The target is a DUF3842 family protein from Holdemania, possibly a single domain of it, with the sequence: MKKDAPLVVVIDGQGGMIGRKLCDQLLEGKPDLSLLALGTNSAATSAMLKGKAKQGATGENPVLVAARRAAVIAGPASIVVADSMLGEITPKMASAIGQSEAEKVLIPLNRCGILIAGVQDCPVDELIEKAAAMILKLIA

The starting binder is an antibody Fv, numbered sequentially along its heavy and light chains: VH: QVQLVESGAEVKKPGSSVKVSCKASGGFGRFAVYSWVRQAPGRGLEWMGRFLLSRGTANYAQNFPGRVTITADKSTSTVYMELRSLTSDDTAVYYCARSIQPSELTVWGQGTMVTVSS VL: AIRMTQSPSTLSASVGDRVTITCRASQTIDIFLAWYQQKPGKAPKLLIYDATSLQSGVPSRFSGSGSGTEFTLTISSLQPDDFATYYCQQFDLDRRTTFGQGTRLEIK

Predicted complex (target, then binder):
Amino acid sequence: MKKDAPLVVVIDGQGGMIGRKLCDQLLEGKPDLSLLALGTNSAATSAMLKGKAKQGATGENPVLVAARRAAVIAGPASIVVADSMLGEITPKMASAIGQSEAEKVLIPLNRCGILIAGVQDCPVDELIEKAAAMILKLIA
Amino acid sequence: QVQLVESGAEVKKPGSSVKVSCKASGGFGRFAVYSWVRQAPGRGLEWMGRFLLSRGTANYAQNFPGRVTITADKSTSTVYMELRSLTSDDTAVYYCARSIQPSELTVWGQGTMVTVSS
Amino acid sequence: AIRMTQSPSTLSASVGDRVTITCRASQTIDIFLAWYQQKPGKAPKLLIYDATSLQSGVPSRFSGSGSGTEFTLTISSLQPDDFATYYCQQFDLDRRTTFGQGTRLEIK
């Protein structure tokens, strides 16, 4: 990990597909990006690592540690909501992400229990693409 | 590569204030965190505070109650530290330092000697 | 606030010696500890980050160990260039940081 390069941390849960697609687009746009893929469960981590992401970890403590280091934290909006993803996002994880001084680039998915006012009705892949573009601009 | 160049040495009287500048060659970078660390002669390093560019906010050490202000000017890529109500105990070298993440201080300025004497 | 205590305050050693400097935190800081080297009249230089990771360009005779509250910096075979003052520094999410008081490594 380069000490003078901004670290992008992608967090996802459940099946890991949003995180996988986001990691792939980021690394397509910047192949030397300092990126860490964090799954709330092993399936999400595995999904992200089957793509272009080279480093990943699973569970609460990796999220707590990475949140202290990240320049950007990205993933579905539920990662900042305690007990979301069927409890896979713990209160400690949500707090660490929210209290982190990293920029948060969140993909606004309307889900059971999470409604985001003002979000346009867009395909998920378009939202991921917009998030990737935003992140690449931030770290440029 | 970023280099930090600080303003020149200053001699100040007790009760006055000093404002030290720190220019970042190559620009600030959105995620830069700039810290100020001082060192009195023969003494250790003392963290004074930091400025987080992404949020435009500063945090200060409790050992300088209300006496330190850290600001940044994005147009000139310069960070400033102002220390008020100087006493002889404030005689020190004042370093600026930079991190990309709010963590280790990887780039340091050359230091600015501030001497406070009557 | 988290206090960082280094020991010893001063250490005398000869070229070729193995030296160890200890840093203790008043509460757990996990791995978020850095070590710096400072020579007279110069700014500090980062040696070790994340308790054990060697900064680029730092000789391999330097190593760091520990986690939680107890940390060590080791120089396996002291060289003339290593006579300096060493500082540990904790980093925490509370937006504040603390240096240890320093360890002066002197020629015996």

The site spans the target's N-terminal loop, the helical residues V65, R68 and R69, the stretch from Q99 to K104, and L138 and I139 near the C-terminus. Initially, the heavy chain covers L138 and I139, both chains approach target K3, R69 and E101, and the light chain lies against V65 and R68. All structures and binding effects described here are computational estimates that await experimental confirmation.

The first step, heavy F31K/R55K, is expected to weaken binding greatly. In CDR-H1, F31 rests on a nonpolar patch of target P6, A71, V72, L138 and I139, while R55 in CDR-H2 hydrogen-bonds to the backbone of target S100 and A102. Lysine is poorly suited to such a patch and offers fewer hydrogen-bond donors than arginine. The variant has no reliable pose, and either substitution could be responsible.

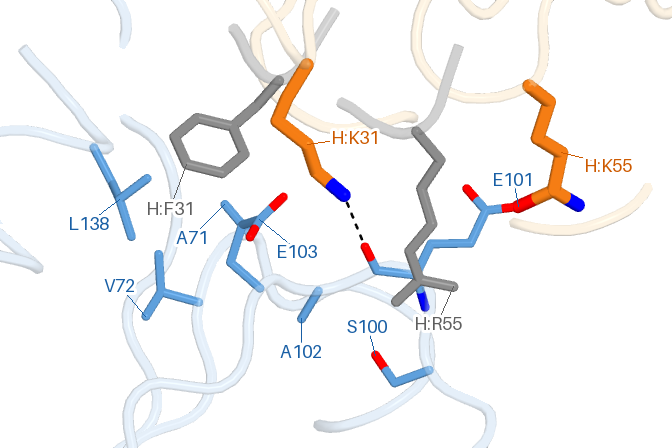
Heavy F31K/R55K, with old side chains in gray, new ones in orange, and target residues including A71, V72, S100, A102 and L138 in blue. These views use one predicted model apiece and draw its polar contacts as dashes; the text goes by what most predictions agree on, which may be fewer bonds.

The predicted affinity conferred by heavy L52Y trails that of the running best by a wide margin. L52, in CDR-H2, lies against target E101. A rigid aromatic ring may fit this space poorly, although the model cannot place the variant well enough to show a clash.

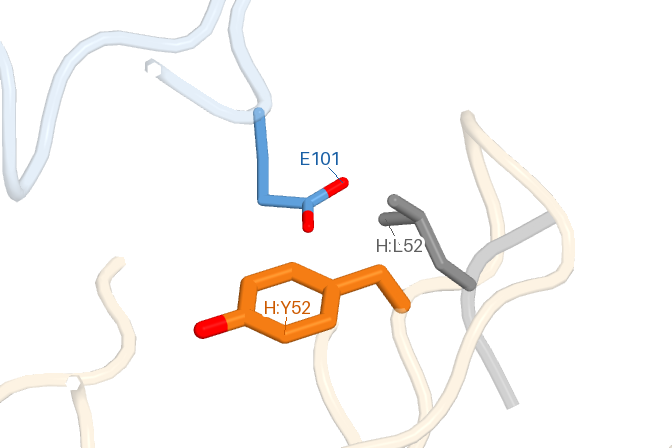
Heavy L52Y beside target E101.

Heavy R55N with light Y49E is next assessed against the running best, and its predicted binding is judged far worse. Asparagine may be too short to reach the target backbone that R55 engages. At light 49, a framework position, glutamate replaces a ring that leans on target K3. With no dependable pose, the two effects cannot be separated.

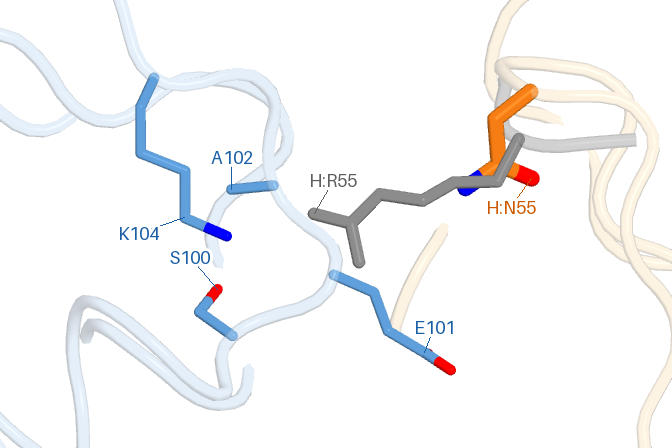
Heavy R55N with target S100, E101, A102 and K104.

Heavy S54V with light F32Y, set against the running best, is predicted to be much weaker. S54 only grazes target E101 and E103, whereas F32 in CDR-L1 sits against target V65, R68 and R69. Valine puts a branched nonpolar group near acidic residues, and tyrosine adds a hydroxyl that needs room. Either might disturb the fit, but the modelled complex is too uncertain to say.

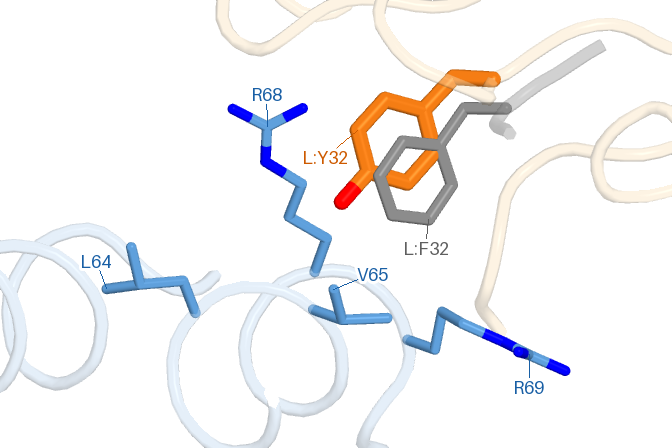
Light F32Y with target L64, V65, R68 and R69.

The expectation for light F32R/D92S is that it weakens binding. Arginine brings positive charge toward target R68 and R69, while serine removes an acid in CDR-L3 that lightly touches R68. Repulsion is a plausible cause, though no clear pose emerges to support it.

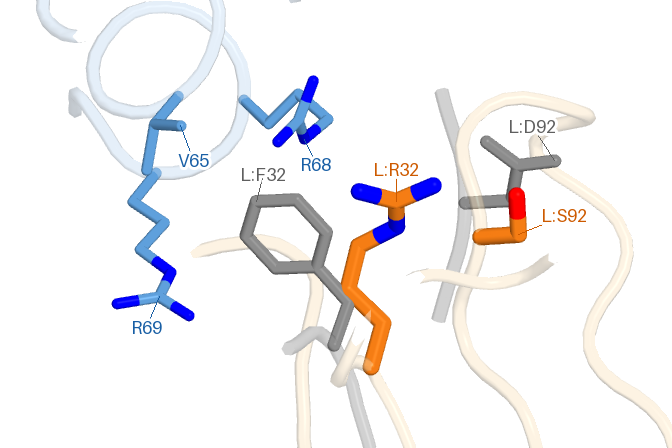
Light F32R/D92S with target V65, R68 and R69.

The computed affinity conferred by heavy R30Y/L52R roughly equals that of the running best. Y30 keeps the contact R30 makes with target L138 and adds a hydrogen bond to E103. R52 forms a salt bridge with target E101 and bonds to its backbone. Nearby, heavy R55 gains a salt bridge to target E103 but loses its bond to S100. The new polar contacts bring no net benefit, and the starting design stays.

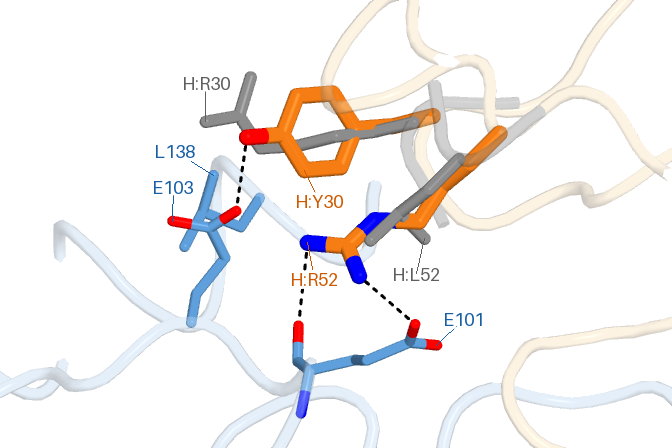
Heavy R30Y/L52R with target E101, E103 and L138.

When heavy F31A is compared with the running best, its modelled binding is judged far worse. Alanine removes the ring that covers target P6, A71, V72, L138 and I139, and the complex no longer settles convincingly. Since this substitution stands alone, it suggests that the patch needs a large side chain to cover it.

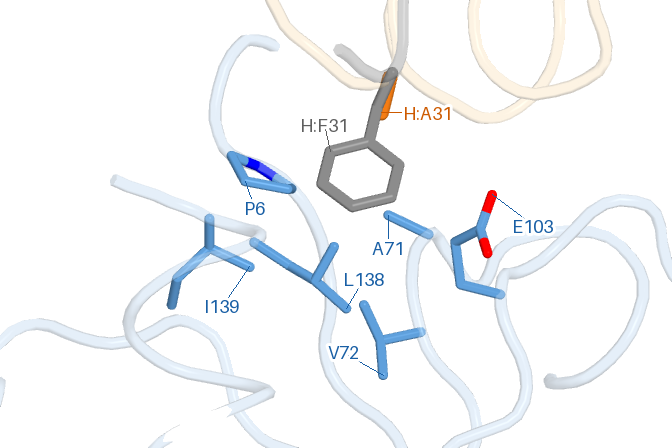
Heavy F31A, laid onto the earlier design's pose, with target P6, A71, V72, E103, L138 and I139.

Heavy F31Y versus the running best comes out stronger in the prediction. Tyrosine retains the nonpolar contacts of phenylalanine and also reaches target E103, with which it forms a hydrogen bond. The ring appears to satisfy the patch while the hydroxyl uses its polar edge. This variant becomes the running best.

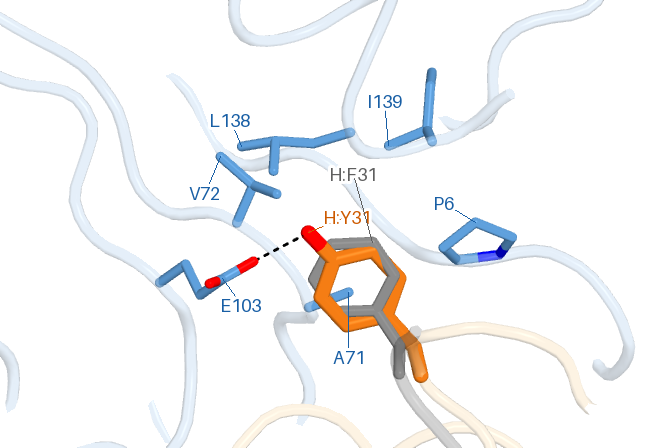
Heavy F31Y with target P6, A71, V72, E103, L138 and I139.

Heavy L52R/S103D is expected to weaken binding. R52 adds a salt bridge to the contact leucine makes with target E101, and D103 in CDR-H3 turns a marginal contact with target R69 into another. The contacts do not explain the loss, although the cost of stripping water from charged groups may contribute.

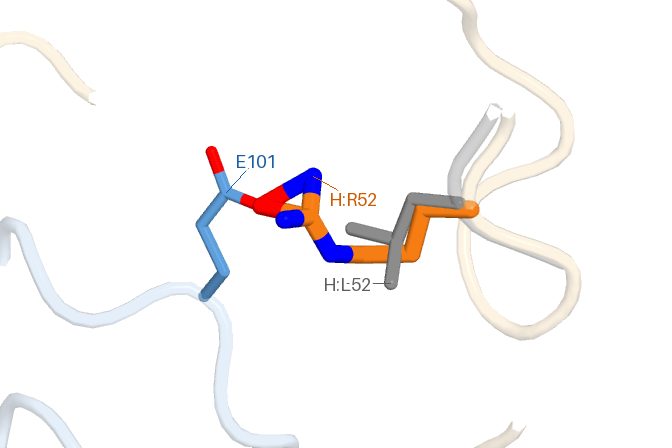
Heavy L52R beside target E101.

The predicted affinity conferred by light Y49D/L93S is about level with that of the running best. D49 stays against target K3 and now pairs with its charge. S93, in CDR-L3, gives up the leucine's contact with target R68, which instead forms a salt bridge with light D92. Gains and losses may cancel, and neither substitution is kept at this step.

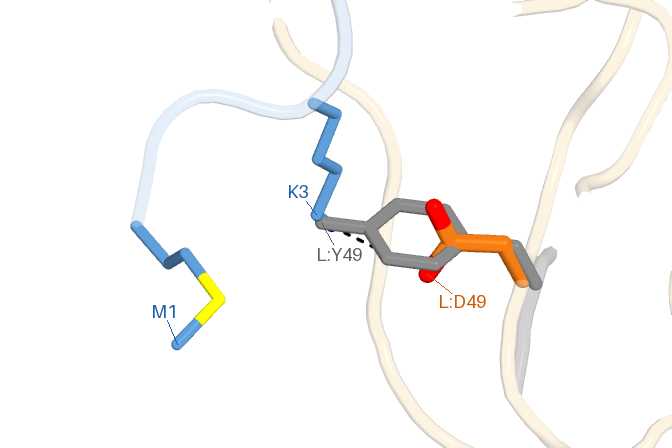
Light Y49D with target M1 and K3.

Heavy L52R is then assessed alone, and its computed binding is judged far worse than that of the running best. Leucine's contact with target E101 gives way to an unresolved pose. Arginine here has been neutral alongside heavy R30Y and unfavorable in both variants carrying Y31, so its effect seems to depend on its surroundings. An opposite charge nearby is apparently not enough.

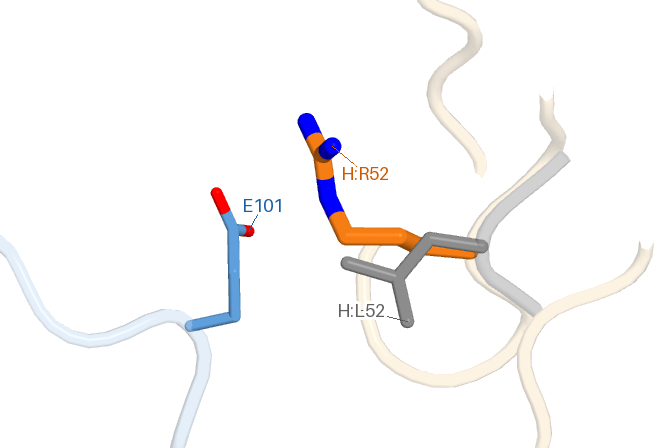
Heavy L52R next to target E101.

Heavy I100R with light R95Y, against the running best, is predicted to be much weaker. I100 in CDR-H3 rests on target D4, and R95 in CDR-L3 forms a salt bridge with target E101 and a hydrogen bond to the Q99 backbone. The variant alters both sites at once and cannot be positioned with confidence, so this step alone implicates neither in particular.

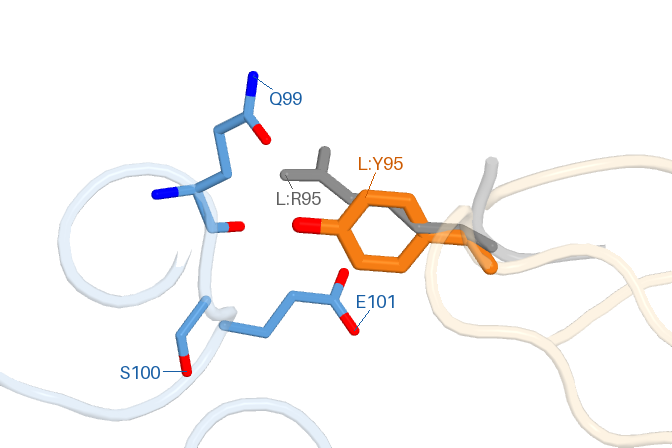
Light R95Y, laid onto the earlier design's pose, with target Q99, S100 and E101.

The forecast for heavy R30S/E104D is a large loss of binding. In the running best, R30 touches target L138 and pairs with E103, while heavy E104 bridges target K3 and R69. Both replacements are shorter and may fail to reach these partners, but no trustworthy pose is available to test that reading.

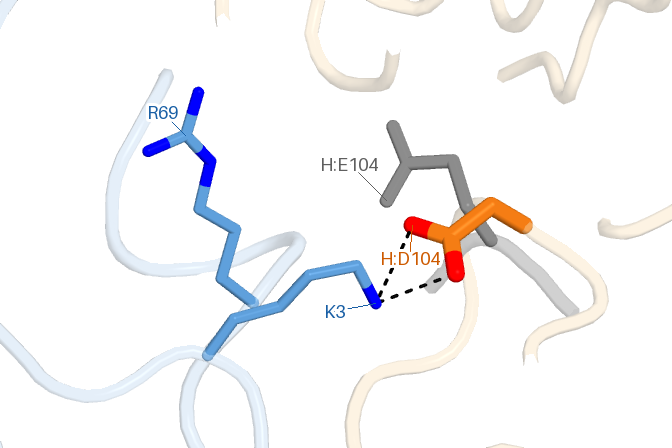
Heavy E104D with target K3 and R69.

The modelled affinity conferred by light R95Y alone approximately matches that of the running best, which stays in place. Tyrosine gives up the salt bridge with target E101 and the bond to Q99, but still lies against E101 and bonds to its backbone. Light D92 also gains a backbone hydrogen bond with target R68. The salt bridge thus seems replaceable, and the earlier loss points to heavy I100R, alone or in combination.

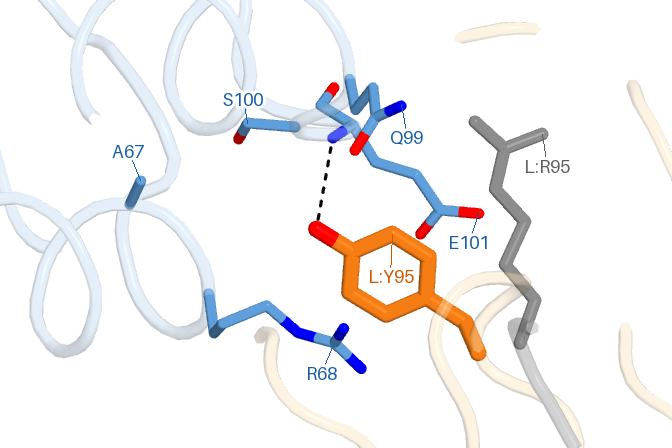
Light R95Y with target A67, R68, Q99, S100 and E101.

Light L93S/R95Y is weighed against the running best, and its predicted binding is judged better. S93 scarcely meets target R68, where leucine had rested, and Y95 now lies against both R68 and E101, hydrogen-bonding to the backbone of each. Because R95Y alone is neutral, the smaller serine may be making room for the ring. The pose shifts, with heavy I100 and Q101 gaining hydrogen bonds to target D4 and A5, respectively, while heavy Y31 leaves V72 and heavy E104 loses its bridge to R69. Both substitutions are carried forward.

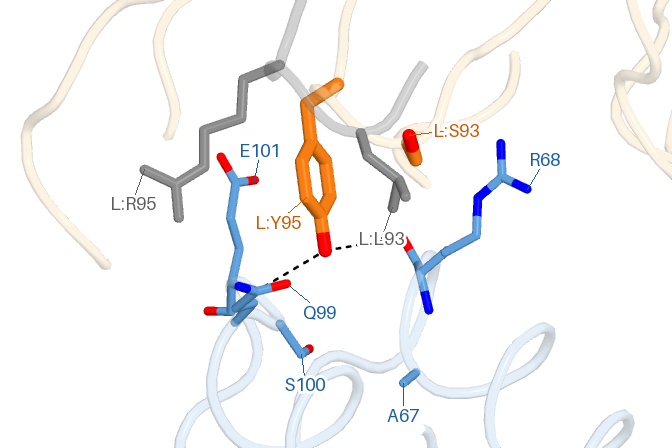
Light L93S/R95Y with target A67, R68, Q99, S100 and E101.

Heavy G29K/T106L versus the running best is stronger by prediction. K29 in CDR-H1 just brushes target A140, where glycine has no steady contact, and L106 in CDR-H3 remains against target D4 without threonine's hydrogen bond. Elsewhere, heavy Q101 gains contacts with target K2 and K3 and heavy R55 bonds to the A102 backbone, while heavy Y31 loses A71 and E103. The direct contacts explain little, so the benefit may lie in loop positioning. The pair is kept, with neither substitution credited individually.

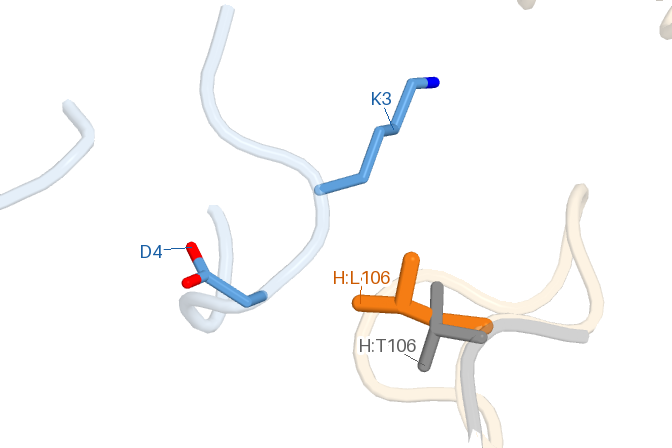
Heavy T106L with target K3 and D4.

The best design overall carries heavy G29K/F31Y/T106L and light L93S/R95Y. It has a confidently modelled interface and is predicted to bind far better than the start: VH: QVQLVESGAEVKKPGSSVKVSCKASGGFKRYAVYSWVRQAPGRGLEWMGRFLLSRGTANYAQNFPGRVTITADKSTSTVYMELRSLTSDDTAVYYCARSIQPSELLVWGQGTMVTVSS VL: AIRMTQSPSTLSASVGDRVTITCRASQTIDIFLAWYQQKPGKAPKLLIYDATSLQSGVPSRFSGSGSGTEFTLTISSLQPDDFATYYCQQFDSDYRTTFGQGTRLEIK

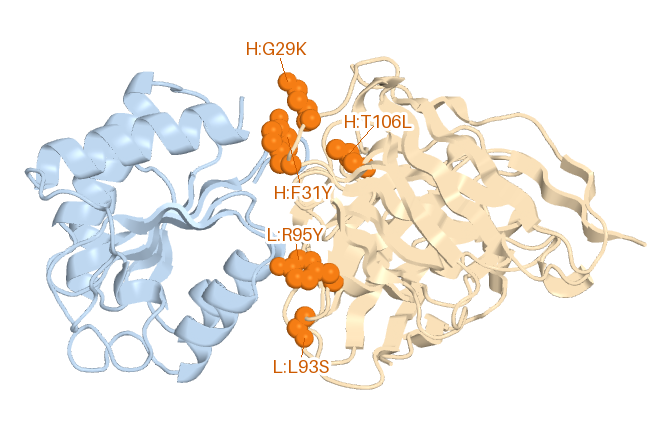
The final complex, with the target in pale blue, the binder in pale orange, and side chains that differ from the start as orange spheres.

The predictions favor an aromatic residue at heavy 31 over the nonpolar patch around target P6 and I139. Tyrosine does best, although its bond to E103 does not persist in the final model. Around target E101, they favor leucine at heavy 52, flanked by R50 for a salt bridge and R55 for backbone hydrogen bonds. A tyrosine at light 95, paired with a small serine at 93, links this region to target R68.

The target's N-terminal loop is held by CDR-H3, with nonpolar I100 and L106 against D4, Q101 bonding to the backbone, and E104 pairing with K3. The basic helix is met by the ring of light F32 and the acids light D30 and D50. Support for several of these residues comes only from modelled contacts or paired substitutions.

The clearest choices to avoid are alanine at heavy 31 and tyrosine or arginine at heavy 52. More tentatively, the predictions disfavor replacing heavy R55, heavy I100 or light F32, or shortening heavy R30 and E104 together. Extra salt bridges do not reliably improve predicted binding at this site, where well-fitted aromatic rings and hydrogen bonds to the target backbone appear to count for more.